An isoleucine on a helix lies in the middle of the site considered here, on a BolA family transcriptional regulator from a Rickettsiales bacterium. The binder is a nanobody, and each variant is compared with the parent, the best design up to that point. All structures and changes in binding are predictions, not measurements.

Target sequence, possibly a single domain of the protein: MLEKKRIEEILNISFAPSFLQVIDNSKDHEGHVGVKGNHGETHFYIKMNSDLFKQLNKVQMHQKVYTVLKEEFDRGLHAVQLDLN

Starting nanobody: QVQLVESGGGLVQPGGSLRLSCAASGFTISDYIMGWFRQDPGKEREFVAALRVSRGLAAYADSVKGRFTISRDNAKNTLYLQMNNPKPEDTAVYYCARLSDVFLVRDPDDYDYWGQGTQVTVSS

Modelled complex:
């Protein structure tokens, strides 16, 4: 919950999105015994529309988001799935 | 020439309140992300809060969430930090800054203009 709210706050101020959806999928990656080797992963889905992306291609958009979230990756954010427009 | 002038610092009791101001000149703050940082002697500057001024979108350090509020008055071209329920650990010199064209709102190295600072002392 706190990680989700922090991610939303960072993305809102950085990209001023017209649409933002952040879904915490971390529980879906906690496994039973057979998948426990992948546990501890923080995993988020992010859908975001921003006018700041209008002059960027998809690779540039992804790079900007990874740059903006660098401190969160350093804190333990493991993976994000991005849907940027 | 860009200038940022902080004011409003001083001595405050725990549980009280204080409002810092940052008067900007040479640019329009509503075109930028503006930030507040603080620093103890011998330490690095610490992120406190930032505001995308035109949209009123804010980010806060975890240590100040729910106690401090960043805001602005666009007509006065002035940024504010409302400090409610201050604690002794909030004692520091507070700086107002303008973010350059990068996106790292919490990194002081990405801010291109800084004020002179205003001292806030929270008594123990």
């Amino acid at each position: 919950m706190l990680e989700k709210k922090r991610i939303e706050e960072i993305l809102n101020i950085s990209f001023a999105p017209s649409f933002l959806q952040v879904i915490d999928n971390s529980k879906d990656h906690e496994g039973h015994v057979g998948v426990k080797g992948n546990h501890g992963e923080t995993h988020f889905y992010i859908k975001m529309n921003s006018d700041l992306f209008k002059q960027l291609n998809k690779v540039q958009m992804h790079q900007k988001v990874y740059t903006v979230l660098k401190e969160e990756f350093d804190r333990g954010l493991h993976a994000v799935q991005l849907d940027l427009n | 020439q860009v200038q940022l002038v902080e004011s409003g610092g001083g001595l405050v009791q725990p549980g009280g309140s204080l409002r810092l101001s940052c008067a900007a000149s040479g640019f329009t703050i509503s075109d930028y992300i503006m930030g507040w940082f603080r620093q103890d002697p011998g330490k690095e500057r610490e992120f406190v809060a930032a505001l995308r001024v035109s949209r009123g979108l804010a980010a806060y350090a975890d240590s100040v969430k729910g106690r401090f509020t960043i805001s602005r008055d666009n007509a006065k071209n002035t940024l504010y930090l409302q400090m409610n329920n201050p604690k002794p650990e909030d004692t520091a010199v507070y700086y107002c800054a303008r973010l350059s064209d990068v996106f790292l709102v919490r990194d002081p190295d990405d801010y291109d203009y800084w004020g002179q600072g205003t001292q806030v002392t929270v008594s123990s």

Numbering runs sequentially along each chain, not by an antibody scheme. The isoleucine is the target's I13, on the helix that runs from R6 to F15 and leads into a loop at A16 and P17. The target's K64, T67, V68, E71 and R75 form a further helical part of the site. All substitutions are in the binder.

Problem: What happens when CDR2 takes A50I and A58R together?

Solution: The pair is computed to be strongly unfavorable. Both alanines only graze the target, A50 at I13 and A58 at E9 and I13. The variant has no reliable pose, so crowding by the larger side chains is only an inference, and neither can be singled out.

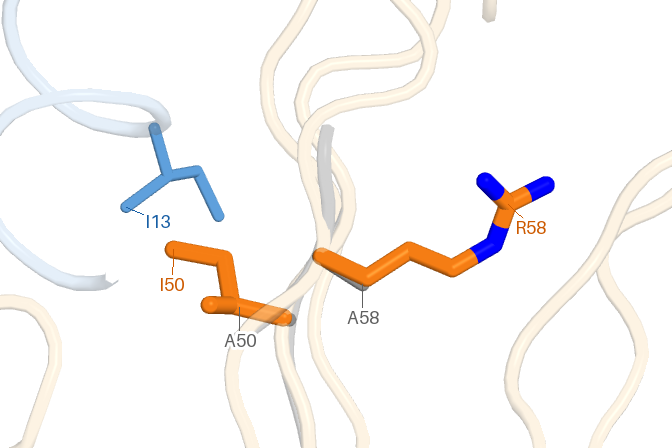
A58R and A50I are overlaid on the parent's pose near target I13, with old side chains gray, new ones orange and target residues blue. Only one of the repeated predictions is pictured each time, with dashes for its possible hydrogen bonds; the text goes by what most predictions agree on, which may be fewer bonds.

Problem: How does R52N in CDR2 fare?

Solution: It is computed to be highly unfavorable. The binder's R52 hydrogen-bonds to the target backbone at I13 and S14 and rests against A16. Asparagine can also donate hydrogen bonds but may be too short to reach, although no dependable pose is available to check this.

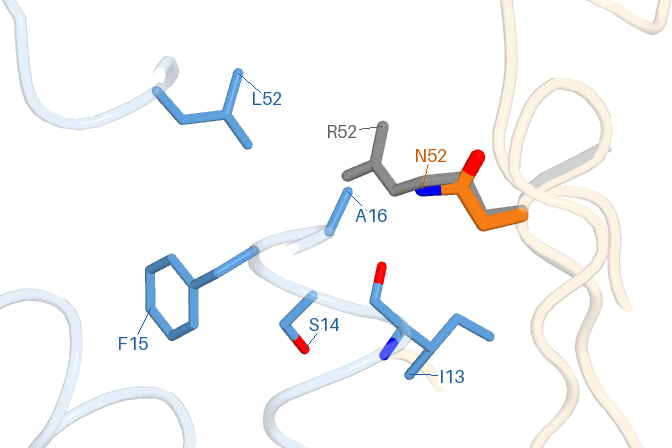
R52N is overlaid on the parent's pose beside target I13, S14 and A16.

Problem: What comes of combining R55L in CDR2 with F103V in CDR3?

Solution: The combination is computed to be unfavorable. In the parent, R55 lies against target A16 and hydrogen-bonds to its backbone, while F103 packs against target K64 and V68. Leucine has no side-chain donor and valine offers less surface. Either could matter, and the variant's pose is too uncertain to read.

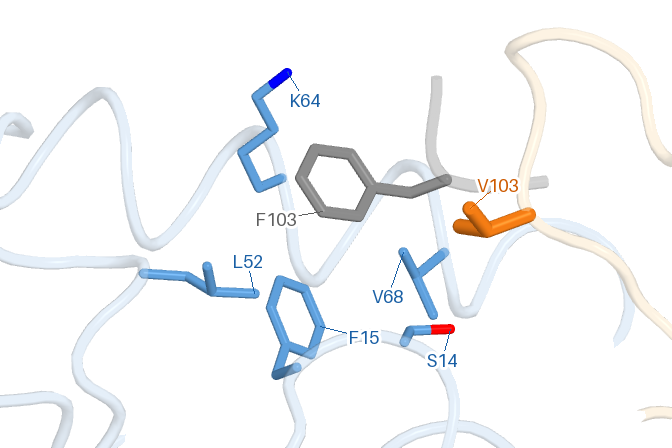
F103V is shown with target F15, K64 and V68.

Problem: What is the effect of A59R in CDR2 with R106Y in CDR3?

Solution: Together they are computed to be unfavorable. A59 sits against target E9 and I13, and R106 touches target E71 while lying near the like-charged R75. Tyrosine would remove that repulsion, but arginine may be too large for position 59. Without a trustworthy pose, this remains conjecture.

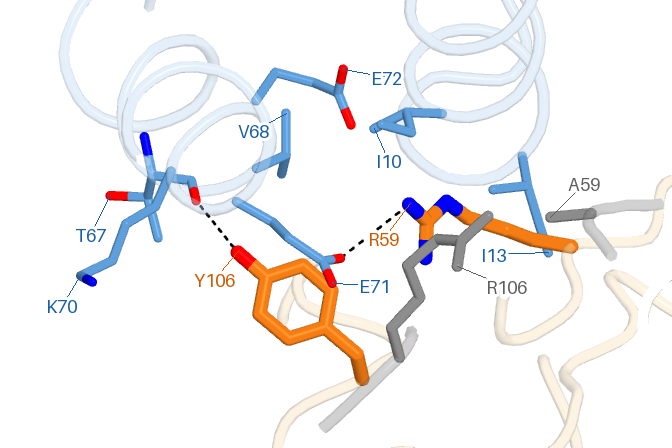
A59R and R106Y are shown with target I10, I13 and E71.

Problem: How does binding respond to L57F in CDR2?

Solution: The change is computed to be favorable. Leucine touches target N12 and A16, and phenylalanine keeps these while extending to I13. The binder's R55 also gains a hydrogen bond to the backbone of target P17. The broader nonpolar surface seems to outweigh some losses: binder A59 and Y60 let go of target E9, and R106 loosens from E71. This variant becomes the parent.

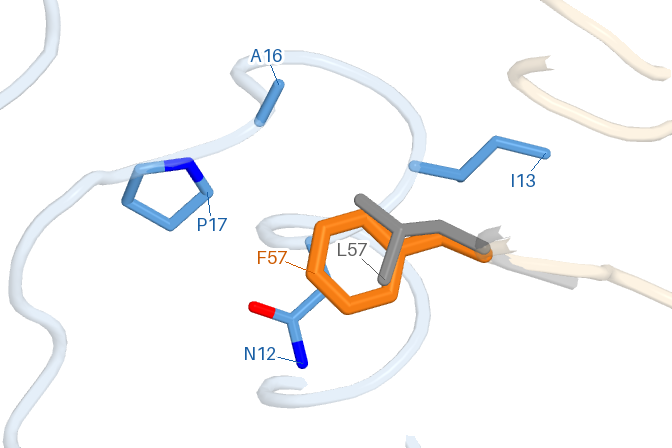
L57F is shown with target N12, I13, A16 and P17.

Problem: What does L104F do in CDR3?

Solution: This substitution is computed to be unfavorable. Leucine rests on target T67, whereas the ring lies against E71 instead. A charged glutamate is plausibly a poorer partner for a nonpolar side chain than threonine with its methyl group.

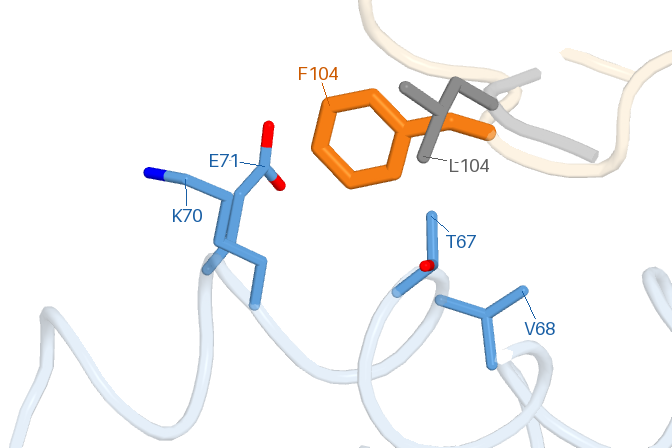
L104F is shown with target T67, V68 and E71.

Problem: And what about L104M at the same position?

Solution: It is computed to be roughly neutral. Flexible methionine keeps target T67 and adds V68, and the binder's F103 picks up target L52. The extra contacts bring no clear predicted gain, so the parent keeps leucine.

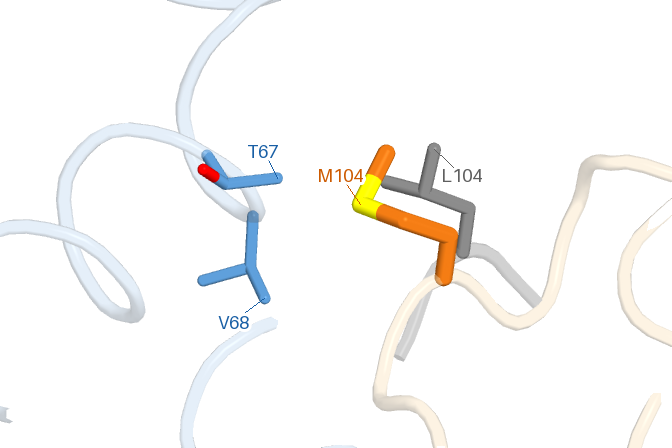
L104M is shown with target T67 and V68.

Problem: Can histidine stand in for arginine in CDR2, as R52H?

Solution: The exchange is computed to be unfavorable. Histidine still touches target A16, but the hydrogen bonds to the I13 and S14 backbone disappear. Arginine's long reach and positive charge probably suit the carbonyls exposed at the end of this helix.

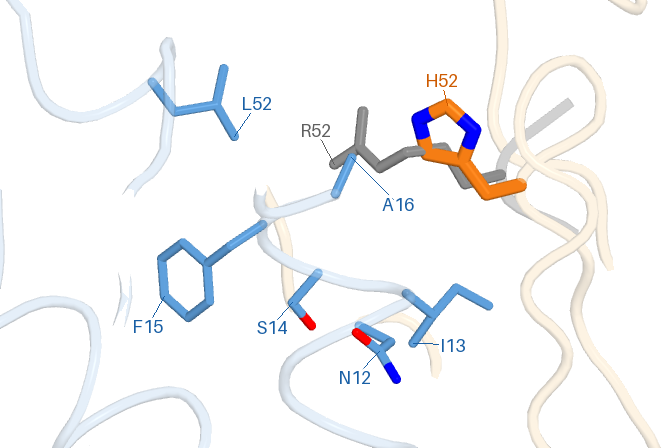
R52H is shown with target I13, S14 and A16.

Problem: Does the isomer swap I33L in CDR1 make a difference?

Solution: Yes, it is computed to be unfavorable. Both side chains pack against target I13, so the contacts do not explain the result. The position of the branch may affect the fit.

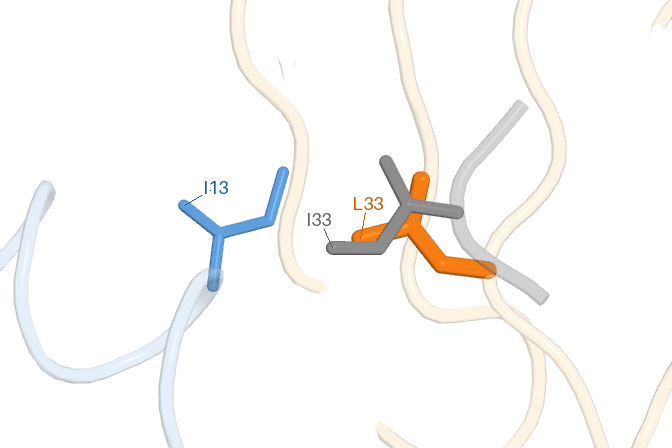
I33L is shown with target I13.

Problem: What follows from L104S and V105I, neighbors in CDR3?

Solution: This variant is computed to be unfavorable. Small, polar serine gives up leucine's contact with target T67 and finds no stable replacement, while isoleucine touches I13 as valine does. The binder's R106 gains a salt bridge to target E71 but comes near the positive R75, and R55 loses its bond to P17. Lost packing at 104 is a plausible cause, though not an isolated one.

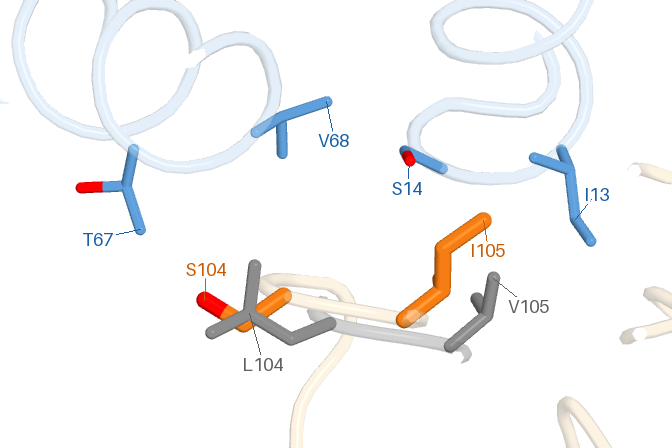
V105I and L104S are shown with target I13, T67 and V68.

Problem: What is the result of A50N in CDR2?

Solution: It is computed to be very unfavorable. Alanine only brushes target I13, and the asparagine variant cannot be placed with confidence. A larger, polar group may lack both room and hydrogen-bond partners there.

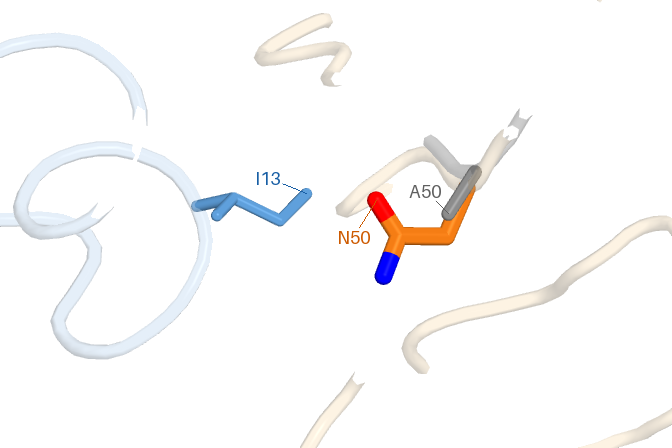
A50N is shown with target I13.

Problem: How do L51F and R52F fare together in CDR2?

Solution: The double substitution is computed to be strongly unfavorable. L51 has only marginal contact with target I13, whereas R52 bonds to the I13 and S14 backbone, as a phenyl ring cannot. That loss would fit the other results at 52, but there is no reliable pose and L51F may contribute.

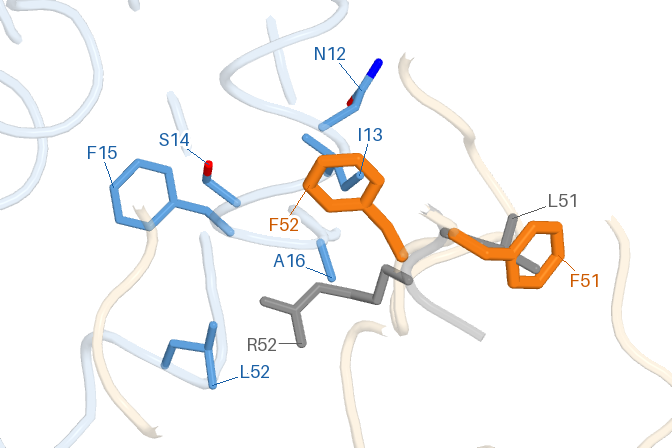
R52F and L51F are overlaid on the parent's pose near target I13, S14 and A16.

Problem: What happens when F57H exchanges one ring for another in CDR2?

Solution: The outcome is computed to be unfavorable. Histidine keeps target N12 and I13 and adds a hydrogen bond to the N12 backbone, but it loses A16, and the binder's R55 loses P17. The new polar bond apparently does not repay the loss of a larger, more hydrophobic ring.

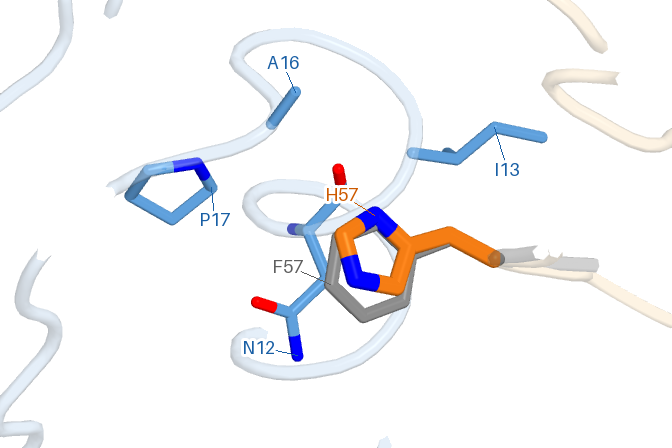
F57H is shown with target N12, I13 and A16.

Problem: What does A50I do on its own?

Solution: Alone, it is computed to be strongly unfavorable, so it needs no help from A58R to lower predicted binding. No convincing pose emerges. Since polar and nonpolar replacements both fare badly, alanine's light touch on target I13 probably reflects a tight space rather than a gap to fill.

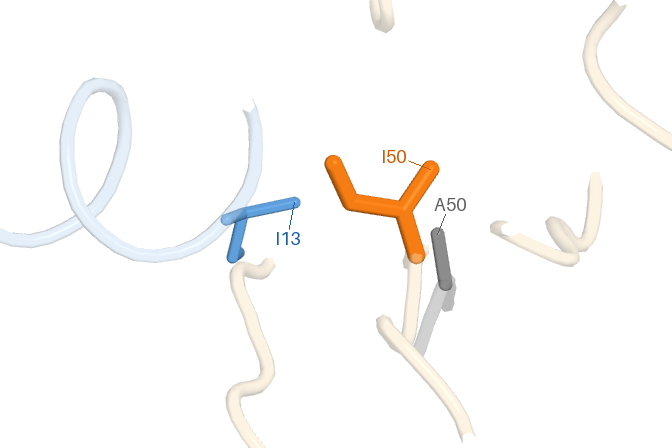
A50I is shown with target I13.

Problem: What if R55G removes a side chain from CDR2?

Solution: The removal is computed to be highly unfavorable. R55 lies against target A16 and hydrogen-bonds to the backbone of A16 and P17. Glycine has no side chain to do this and may also loosen the binder's loop, though the variant's pose is unresolved.

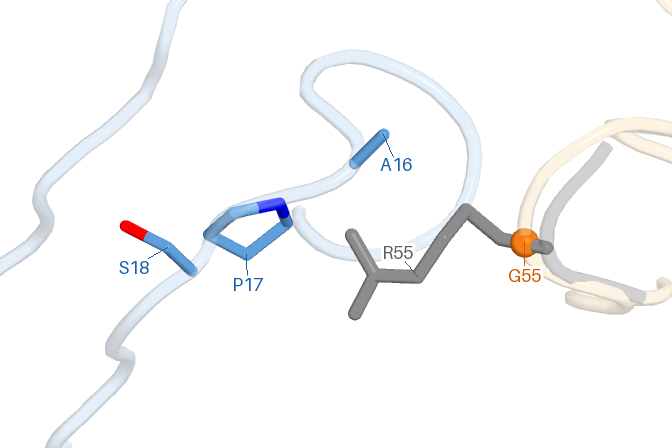
R55G is overlaid on the parent's pose beside target A16 and P17.

Problem: What is the effect of F103I in CDR3?

Solution: It is computed to be favorable. Isoleucine keeps the main-chain hydrogen bond to target S14 and the packing against F15, K64 and V68, giving up only the packing on S14. The binder's L104 now reaches V68, while its K65 comes near the like-charged target R6. A compact, branched side chain may let CDR3 settle better against the helices. This variant is the new parent.

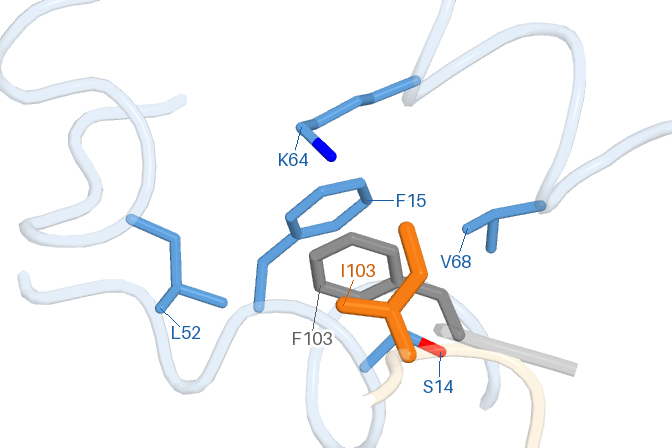
F103I is shown with target S14, F15, K64 and V68.

Problem: What if the aromatic and branched residues trade places, with F57I and I103F?

Solution: The trade is computed to be strongly unfavorable. I57 touches target N12, I13 and A16, just as the ring does. F103 keeps the bond to S14 and the contacts with K64 and V68, but meets target L52 instead of F15. The binder's R55 loses P17, and K65 leaves the vicinity of R6. These modest shifts hardly explain so large a drop, but the variant does give up both residues favored earlier.

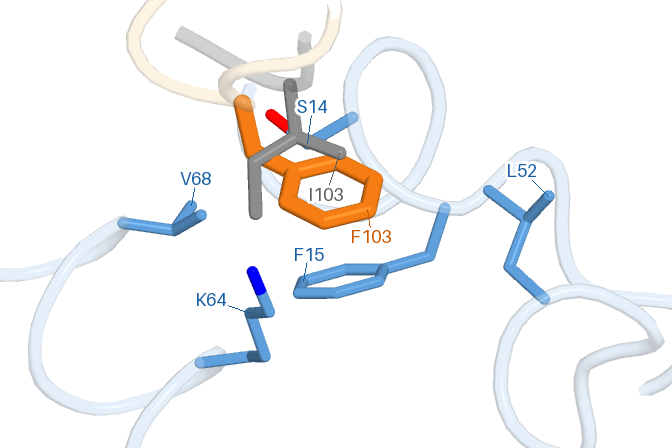
I103F is shown with target F15, L52, K64 and V68.

Problem: How does A59V in CDR2 fare with R106F in CDR3?

Solution: This pair is computed to be favorable. Valine keeps alanine's contact with target I13 and adds E9. R106 only skims target E71, whereas phenylalanine packs against the nonpolar I10. The binder's R55 gains packing on A16 and I103 on S14, while L104 leaves T67. Wider hydrophobic coverage of the helix is a likely reason, though the credit cannot be divided. Both substitutions are kept.

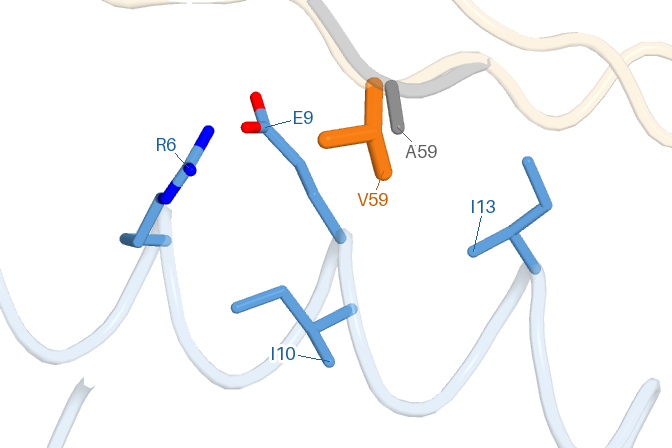
A59V is shown with target E9, I10 and I13.

The best design overall carries L57F, A59V, F103I and R106F. It is computed to be far more favorable than the starting nanobody, and its modelled interface is moderately confident.

Final nanobody: QVQLVESGGGLVQPGGSLRLSCAASGFTISDYIMGWFRQDPGKEREFVAALRVSRGFAVYADSVKGRFTISRDNAKNTLYLQMNNPKPEDTAVYYCARLSDVILVFDPDDYDYWGQGTQVTVSS

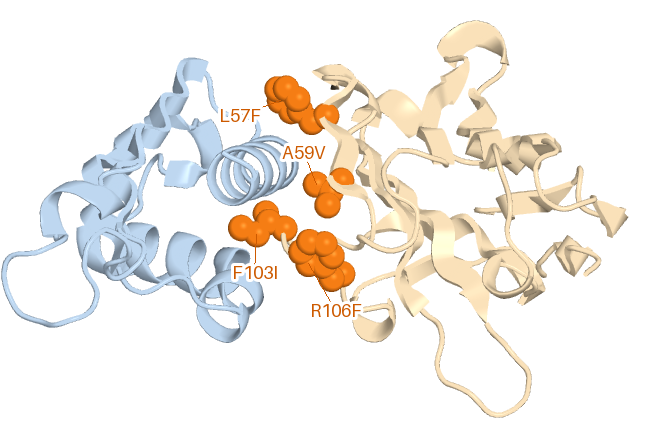
The final complex is shown with the target pale blue, the binder pale orange and the side chains that differ from the start as orange spheres.

For this target, the predictions favor a nonpolar cover over I13, made from the binder's I33, F57, V59 and V105, with F106 on the nearby I10. Valine at 59 and phenylalanine at 106 are supported only as a pair. They favor arginines at binder positions 52 and 55, long enough to hydrogen-bond to the target backbone where the helix turns into a loop. Toward target F15 and V68, they favor isoleucine at 103, with leucine or methionine at 104. In the final model, the framework residues D62 and K65 also form salt bridges with target R75 and E9 respectively, though neither is varied.

The predictions argue against enlarging A50, replacing either CDR2 arginine, or using leucine at 33, histidine at 57 or phenylalanine at 104. They also caution that an added contact or hydrogen bond need not improve a design.